# A helical minibinder on the sheet of a bacterial VOC family protein

The surface covered by this binder was a stretch of β-sheet and its adjoining loops on a bacterial VOC family protein. Aromatic and aliphatic side chains filled the middle of the patch, with polar and charged groups around the rim. All structures and binding changes described here were predicted by a computational model, and none was measured.

Target sequence: MATQISPMLAVSDGAAAIEFYKQAFGAEELWRLGEDGAVAGLSIDGARFFLAVQSPPATRSPSVAGHTTVRIELFVDDPQGVQERAVAAGGQARSPVIERQHETTGPSPDLRVLQGSVTDPFGHVWLIGKFLD

Starting binder, 74 residues: MSAKEEFDMLMDEAERRLEEYREFARRYEENAGDEDSEEDEAKLIRLYYRLLDMPIYLEGVKERNPNEDLEFRR

Structure prediction before any mutation:
């Protein structure tokens, strides 16, 4: 079994966050605790993550804290389409989906990637990308 | 115990922890502006993290039972 990472995102409004991730990323709600979404488990095409409503002594959403310490990269088949849906759902585009190229130092060819980015309404930053070849 | 029975038990426990957290959080907020004790803040954080332990248990049931279609309460 491969190692997995499943972050738990602090959000300011659980029900709104669940709805945003469904609309933006096609997330499936696996479960929620409380009708207002105090805690929830979600999946984007089998990639699982969680959210919990912030509790300011312990956690804050990045929108309330004024910054984030992470960026989450989502690799998808259609980054442009996903970015458009994320913006339509209420996210804010940070950069457009453009091709980027990273030089490598080994025998492999240079790495090509499409990537854009969006800040969601809770302040989390999503990089939306696809490796090209 | 069936996977559904275990999952339902864990959901019931999660709801108890949610209500305990919310009740204490409400009283904690009502007393904001008075000097809050370090004990009250520590208890709020403890109840919050006890609630946040429940996703691990719920996902554990799903991992042990990958072919079960476990329904979630709404």

The binder's first helix lay against target Leu33 and Ala38 and reached Asp36 and Ser55. Its second ran from the target loop around Pro57, across Trp31 and Phe50, to Arg48. Each candidate was made from, and compared with, the best design up to that point, called the template.

## Tyr48Ser

With Tyr48Ser, in the second helix, the modelled interface deteriorated sharply. The tyrosine had rested against target Ser55, Ala58 and Thr59, hydrogen bonding to Thr59 and the backbone of Val53. The serine candidate could not be placed reliably on the target. Serine retains a hydroxyl, but probably lacked the reach and bulk to serve this loop.

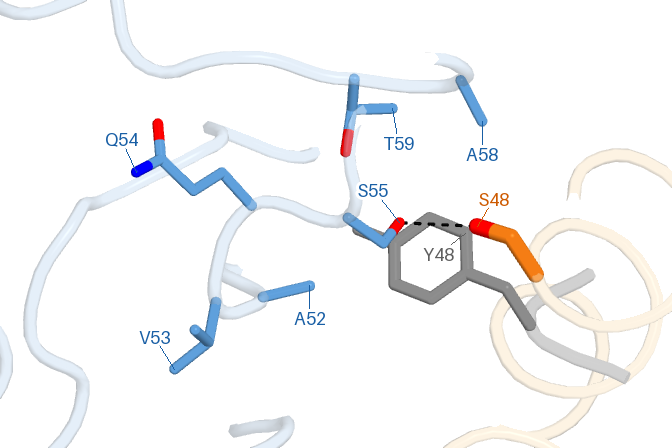
Tyr48Ser, with the old side chain in gray, the new one in orange, and target residues including Val53, Ser55 and Thr59 in blue. Here and below, any dashes link polar atoms that lie close in one sampled model; the text counts only contacts that most of the models share.

## Pro55Ala

Pro55Ala brought a predicted gain and became the template. Proline had touched target Met8, Trp31 and Phe50. Alanine met Trp31 and Val39, while neighbouring binder Ile56 took over Met8 and Phe50, although the first helix gave up some contact. Proline cannot donate a backbone hydrogen bond, so its removal may have let the second helix settle more comfortably on the sheet.

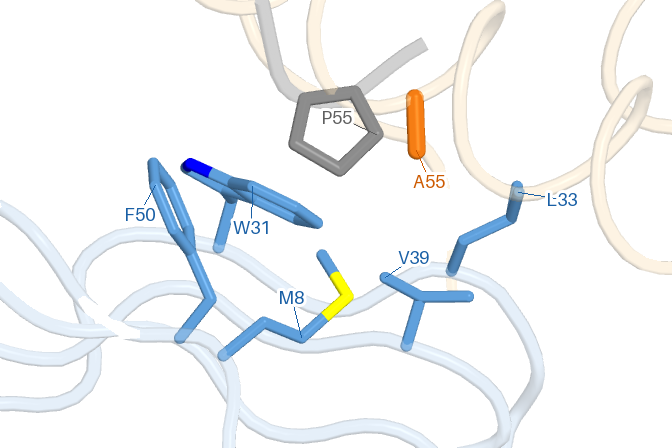
Pro55Ala beside target Met8, Trp31, Val39 and Phe50.

## Leu18Met and Glu59Leu

Together, Leu18Met and Glu59Leu were expected to hurt binding. Binder residue 18, in the first helix, moved from target Leu33 to Gly34, which has no side chain to bury. Binder Leu59 stayed against target Trp31 and Phe50 but could not keep glutamate's hydrogen bond to the tryptophan. Either change could have been responsible, and neither was kept.

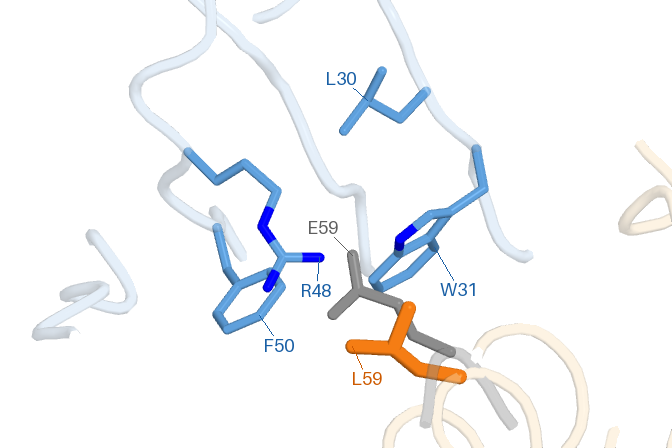
Glu59Leu among target Leu30, Trp31, Arg48 and Phe50.

## Tyr48Leu, Leu52Ala, Glu63Ala and Phe72Ile

A large predicted loss followed Tyr48Leu, Leu52Ala, Glu63Ala and Phe72Ile.

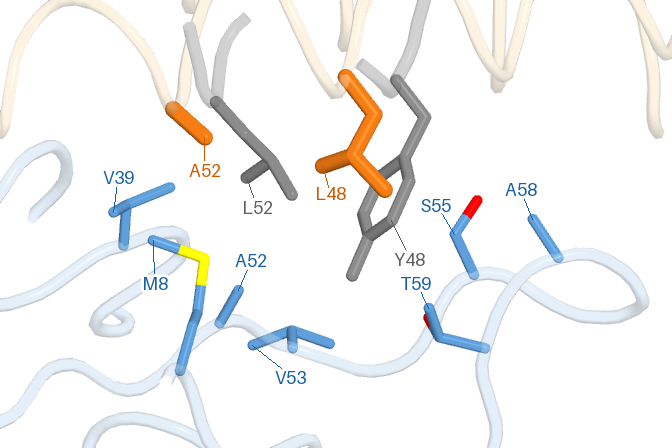
Tyr48Leu and Leu52Ala near target Val39, Ala52, Val53 and Thr59.

## Glu63Leu

Glu63Leu, late in the second helix, produced a predicted loss. Leucine still lay against target Arg48, but the salt bridge was gone, and binder Ile56 lost touch with target Met8. A purely nonpolar side chain may have been a poor neighbour for this charged edge of the site.

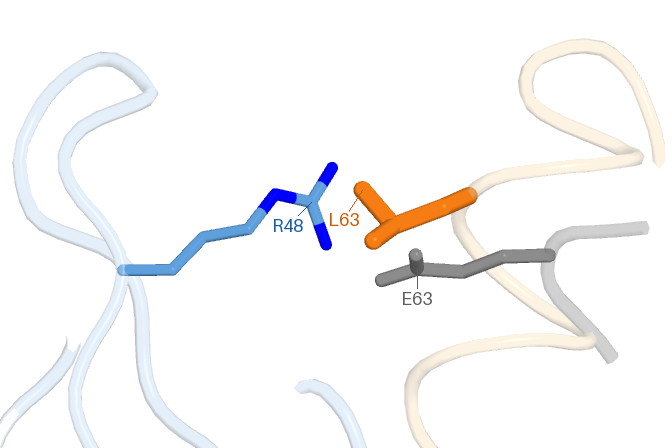
Glu63Leu next to target Arg48.

## Ile56Val, Glu63Gln, Asn67Asp and Phe72Ser

The candidate carrying Ile56Val, Glu63Gln, Asn67Asp and Phe72Ser left the modelled interface about level, so the template stood. The shorter valine fell away from target Met8 and Phe50, and glutamine only grazed target Gln4 and Arg48. In the binder's terminal loop, residue 72 exchanged contact with target Trp31 for a hydrogen bond to the Arg32 backbone, while residue 67 still had no lasting partner. Gains and losses may have cancelled.

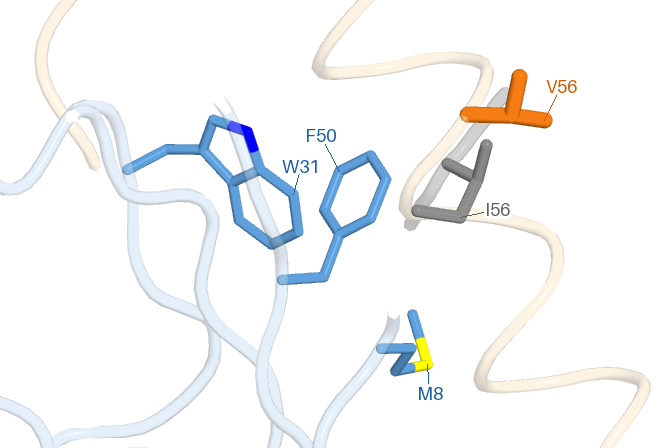
Ile56Val with target Met8, Trp31 and Phe50.

## Tyr21Phe and Arg22His

Tyr21Phe and Arg22His, both in the first helix, made no clear difference to predicted binding and were not adopted. Phenylalanine remained against target Ser55 without tyrosine's hydrogen bond, and histidine replaced the salt bridge to target Asp36 with a hydrogen bond. This rim seemed tolerant, perhaps because water competes for polar contacts there.

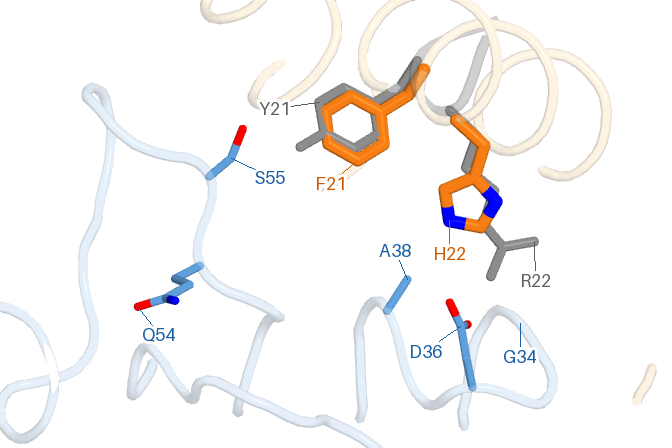
Tyr21Phe and Arg22His near target Asp36 and Ser55.

## Ala14Asn

Ala14Asn was expected to hurt binding badly. Both side chains touched target Leu33 from the first helix, but with asparagine, binder Ala55 lost target Val39 and binder Ile56 lost target Met8 and Phe50. A larger, polar group pressed against leucine probably disturbed the seating of the second helix as well.

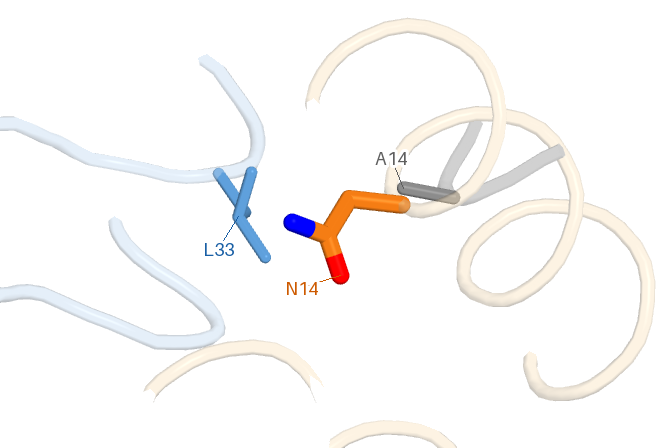
Ala14Asn against target Leu33.

## Arg22Lys and Ile56Leu

With Arg22Lys and Ile56Leu the modelled interface improved, and both edits entered the template. Lysine preserved the salt bridge to target Asp36, and leucine covered target Met8 and Phe50 as isoleucine had. The unchanged partners did not explain the gain, and neither edit was tried alone.

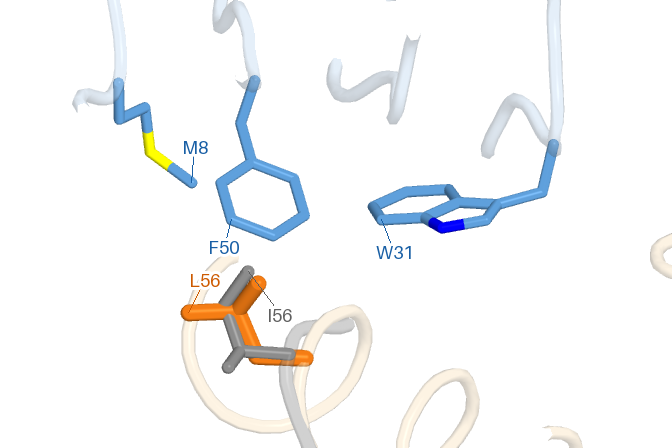
Ile56Leu beside target Met8, Trp31 and Phe50.

## Arg73Met

Arg73Met, in the binder's tail, led to a predicted loss. A glancing contact with target Arg32 gave way to an equally faint one with Glu29, which hardly accounted for the result. Farther away, packing was rearranged: binder Leu51 and Leu52 took target Val39 and Met8 from binder Ala55 and Leu56.

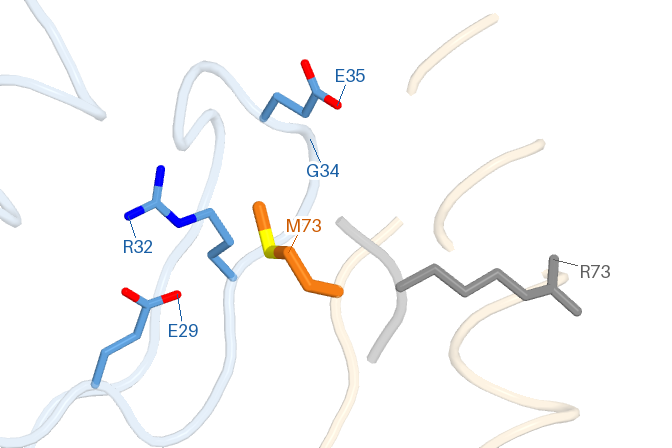
Arg73Met near target Glu29, Arg32 and Glu35.

## Lys22Arg, Glu41Phe, Arg73Glu and Arg74His

Combining Lys22Arg, Glu41Phe, Arg73Glu and Arg74His made the modelled interface deteriorate severely, leaving no dependable arrangement of the complex. In the template, Glu41 had rested on target Pro57, and the tail arginines had brushed target Arg32 and Glu35. Arginine at binder position 22 had paired with target Asp36 in earlier templates, so the other edits were the likelier causes.

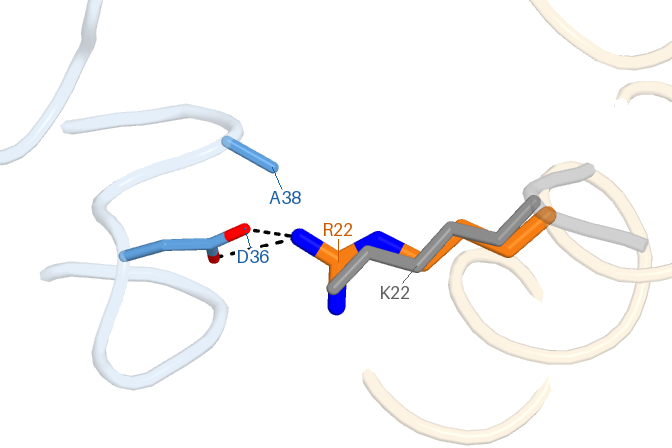
Lys22Arg with target Asp36 and Ala38.

## Lys22Arg, Leu56Val, Glu59Met and Glu63Lys

Lys22Arg, Leu56Val, Glu59Met and Glu63Lys were predicted to be roughly neutral as a group, and the template was retained. Binder Met59 gave up glutamate's polar bonds to target Trp31 and Arg48 but spread across Leu30, Gly41, Arg48 and Phe50. That packing may have offset the retreat of binder Val56 from the sheet and the positive charge of binder Lys63 beside target Arg48. The salt bridge to target Asp36 persisted.

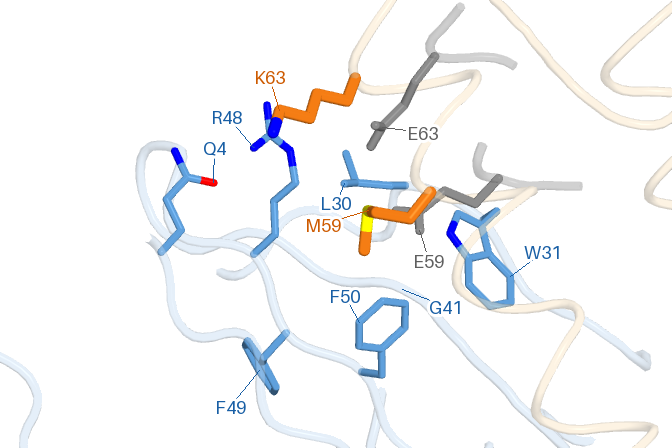
Glu59Met and Glu63Lys among target Leu30, Gly41, Arg48 and Phe50.

## Tyr48Ile and Leu56Val

Tyr48Ile with Leu56Val gave a steep predicted loss, and the binder's position became uncertain. Valine at binder position 56 had already appeared in neutral candidates, which pointed to the missing tyrosine. Isoleucine offers neither a flat ring nor a hydroxyl for target Val53 and Thr59.

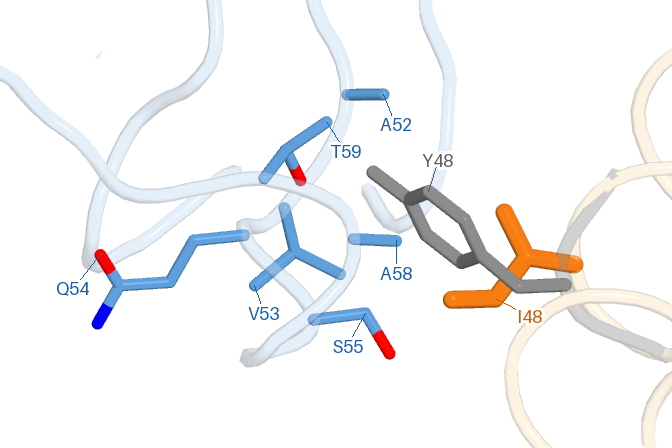
Tyr48Ile, laid onto the template's pose, near target Val53, Ser55, Ala58 and Thr59.

## Leu51Ala and Arg73Ile

The pair Leu51Ala and Arg73Ile was expected to hurt. Alanine in the second helix scarcely reached target Leu33, which leucine had covered, and the tail isoleucine lost arginine's faint contact with target Arg32. Binder Leu56 also left target Met8 and Phe50. Thinner hydrophobic packing was a plausible cause, but replacing binder Arg73 alone had also been unfavorable.

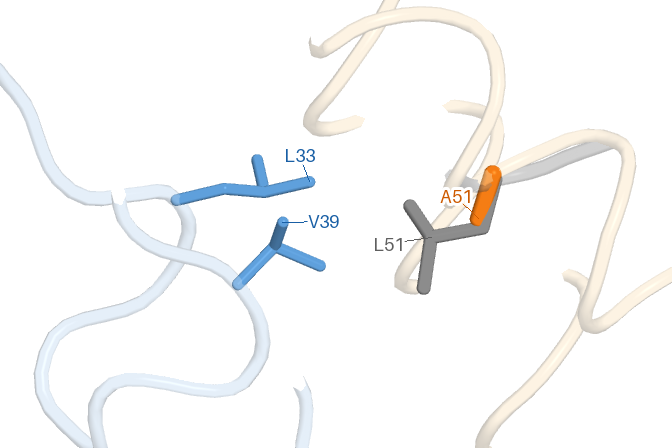
Leu51Ala beside target Leu33 and Val39.

## Glu59Phe and Phe72Val

After Glu59Phe and Phe72Val, the modelled interface deteriorated greatly. Binder Phe59 lay against target Arg48 and Phe50, without glutamate's salt bridge or its hydrogen bond to Trp31. Binder residue 72 shifted from target Trp31 to Glu29 and Leu30. Both edits thus withdrew from the tryptophan, and a rigid ring at position 59 may have fitted less easily than flexible methionine.

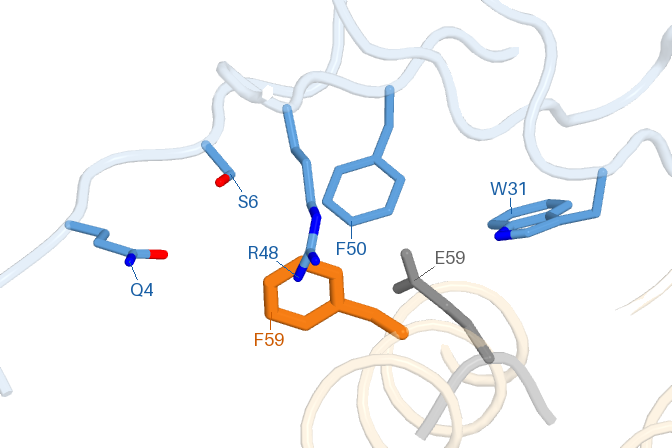
Glu59Phe with target Trp31, Arg48 and Phe50.

## Tyr21Thr, Leu52Met, Glu63Asp and Arg74Lys

Tyr21Thr, Leu52Met, Glu63Asp and Arg74Lys caused a large predicted loss, with no trustworthy placement of the binder. The edits shortened the side chains reaching target Ser55 and Arg48, reshaped the one seated on Val39 and Ala52, and altered a marginal contact with Glu35. Their separate effects could not be resolved.

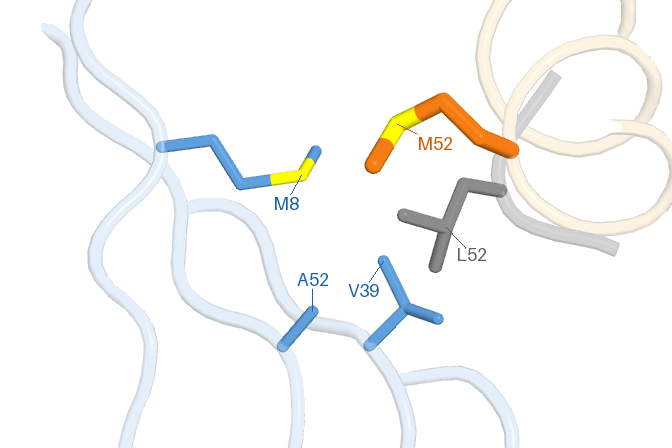
Leu52Met, laid onto the template's pose, near target Met8, Val39 and Ala52.

## Ala14Gly, Leu58Ile, Glu59Met and Leu70Pro

Ala14Gly, Leu58Ile, Glu59Met and Leu70Pro were together expected to help, and were carried forward. Binder Ile58 engaged target Trp31 and Leu33, where the template's leucine had made no lasting contact, and Met59 again spanned target Leu30, Gly41, Arg48 and Phe50. Glycine only skimmed target Leu33, but binder Met11 and Glu15 closed in on it, while binder Pro70 stayed clear of the target. Broader nonpolar coverage may have outweighed the contacts lost at binder positions 51, 55 and 56, though no single edit could be credited.

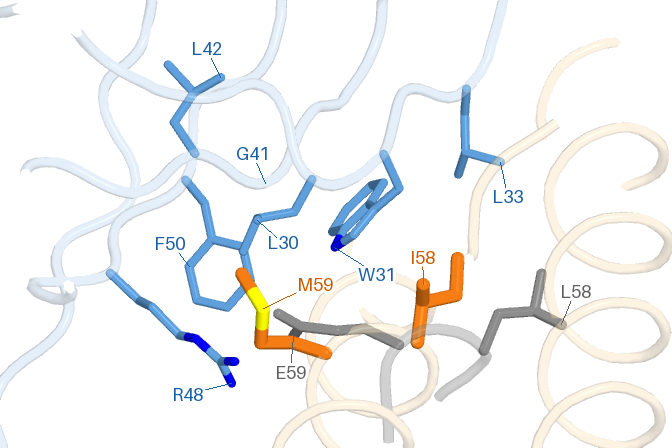
Leu58Ile and Glu59Met against target Leu30, Trp31, Leu33, Arg48 and Phe50.

## The resulting design

The best design combined Ala14Gly, Arg22Lys, Pro55Ala, Ile56Leu, Leu58Ile, Glu59Met and Leu70Pro. Its interface was modelled with confidence and represented a large predicted gain over the start.

Final sequence: MSAKEEFDMLMDEGERRLEEYKEFARRYEENAGDEDSEEDEAKLIRLYYRLLDMALYIMGVKERNPNEDPEFRR

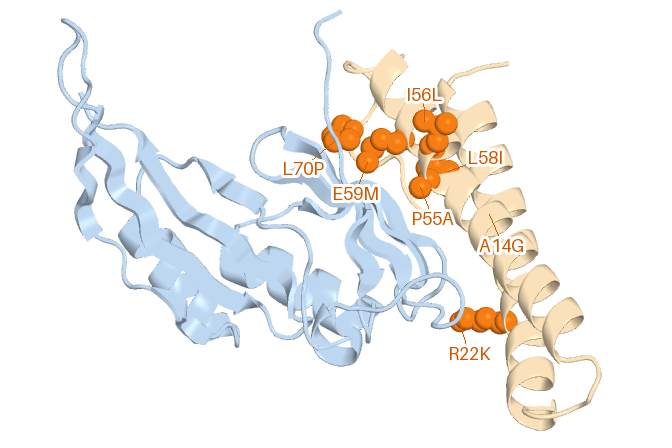
The whole final complex, with the target in pale blue, the binder in pale orange and side chains that differ from the start as orange spheres.

## What the target asked of a binder

The predictions most clearly favored tyrosine at binder position 48, its ring against the target loop and its hydrogen bonds reaching Val53 and Thr59. Over the sheet, they favored alanine over proline at binder position 55, surrounded in the best design by leucines at 51, 52 and 56, isoleucine at 58 and flexible methionine at 59. Support for those surrounding residues came only from combined edits. Opposite target Leu33, binder position 14 was best kept small.

At the rim, the favored design paired Lys22 with target Asp36 and Glu63 with target Arg48, although some other polar residues were tolerated in combination. The predictions argued against replacing binder Tyr48, and against asparagine at 14, leucine at 63 and methionine at 73. Less certainly, they also disfavored trimming the leucines at 51 and 52 or placing leucine or phenylalanine at 59.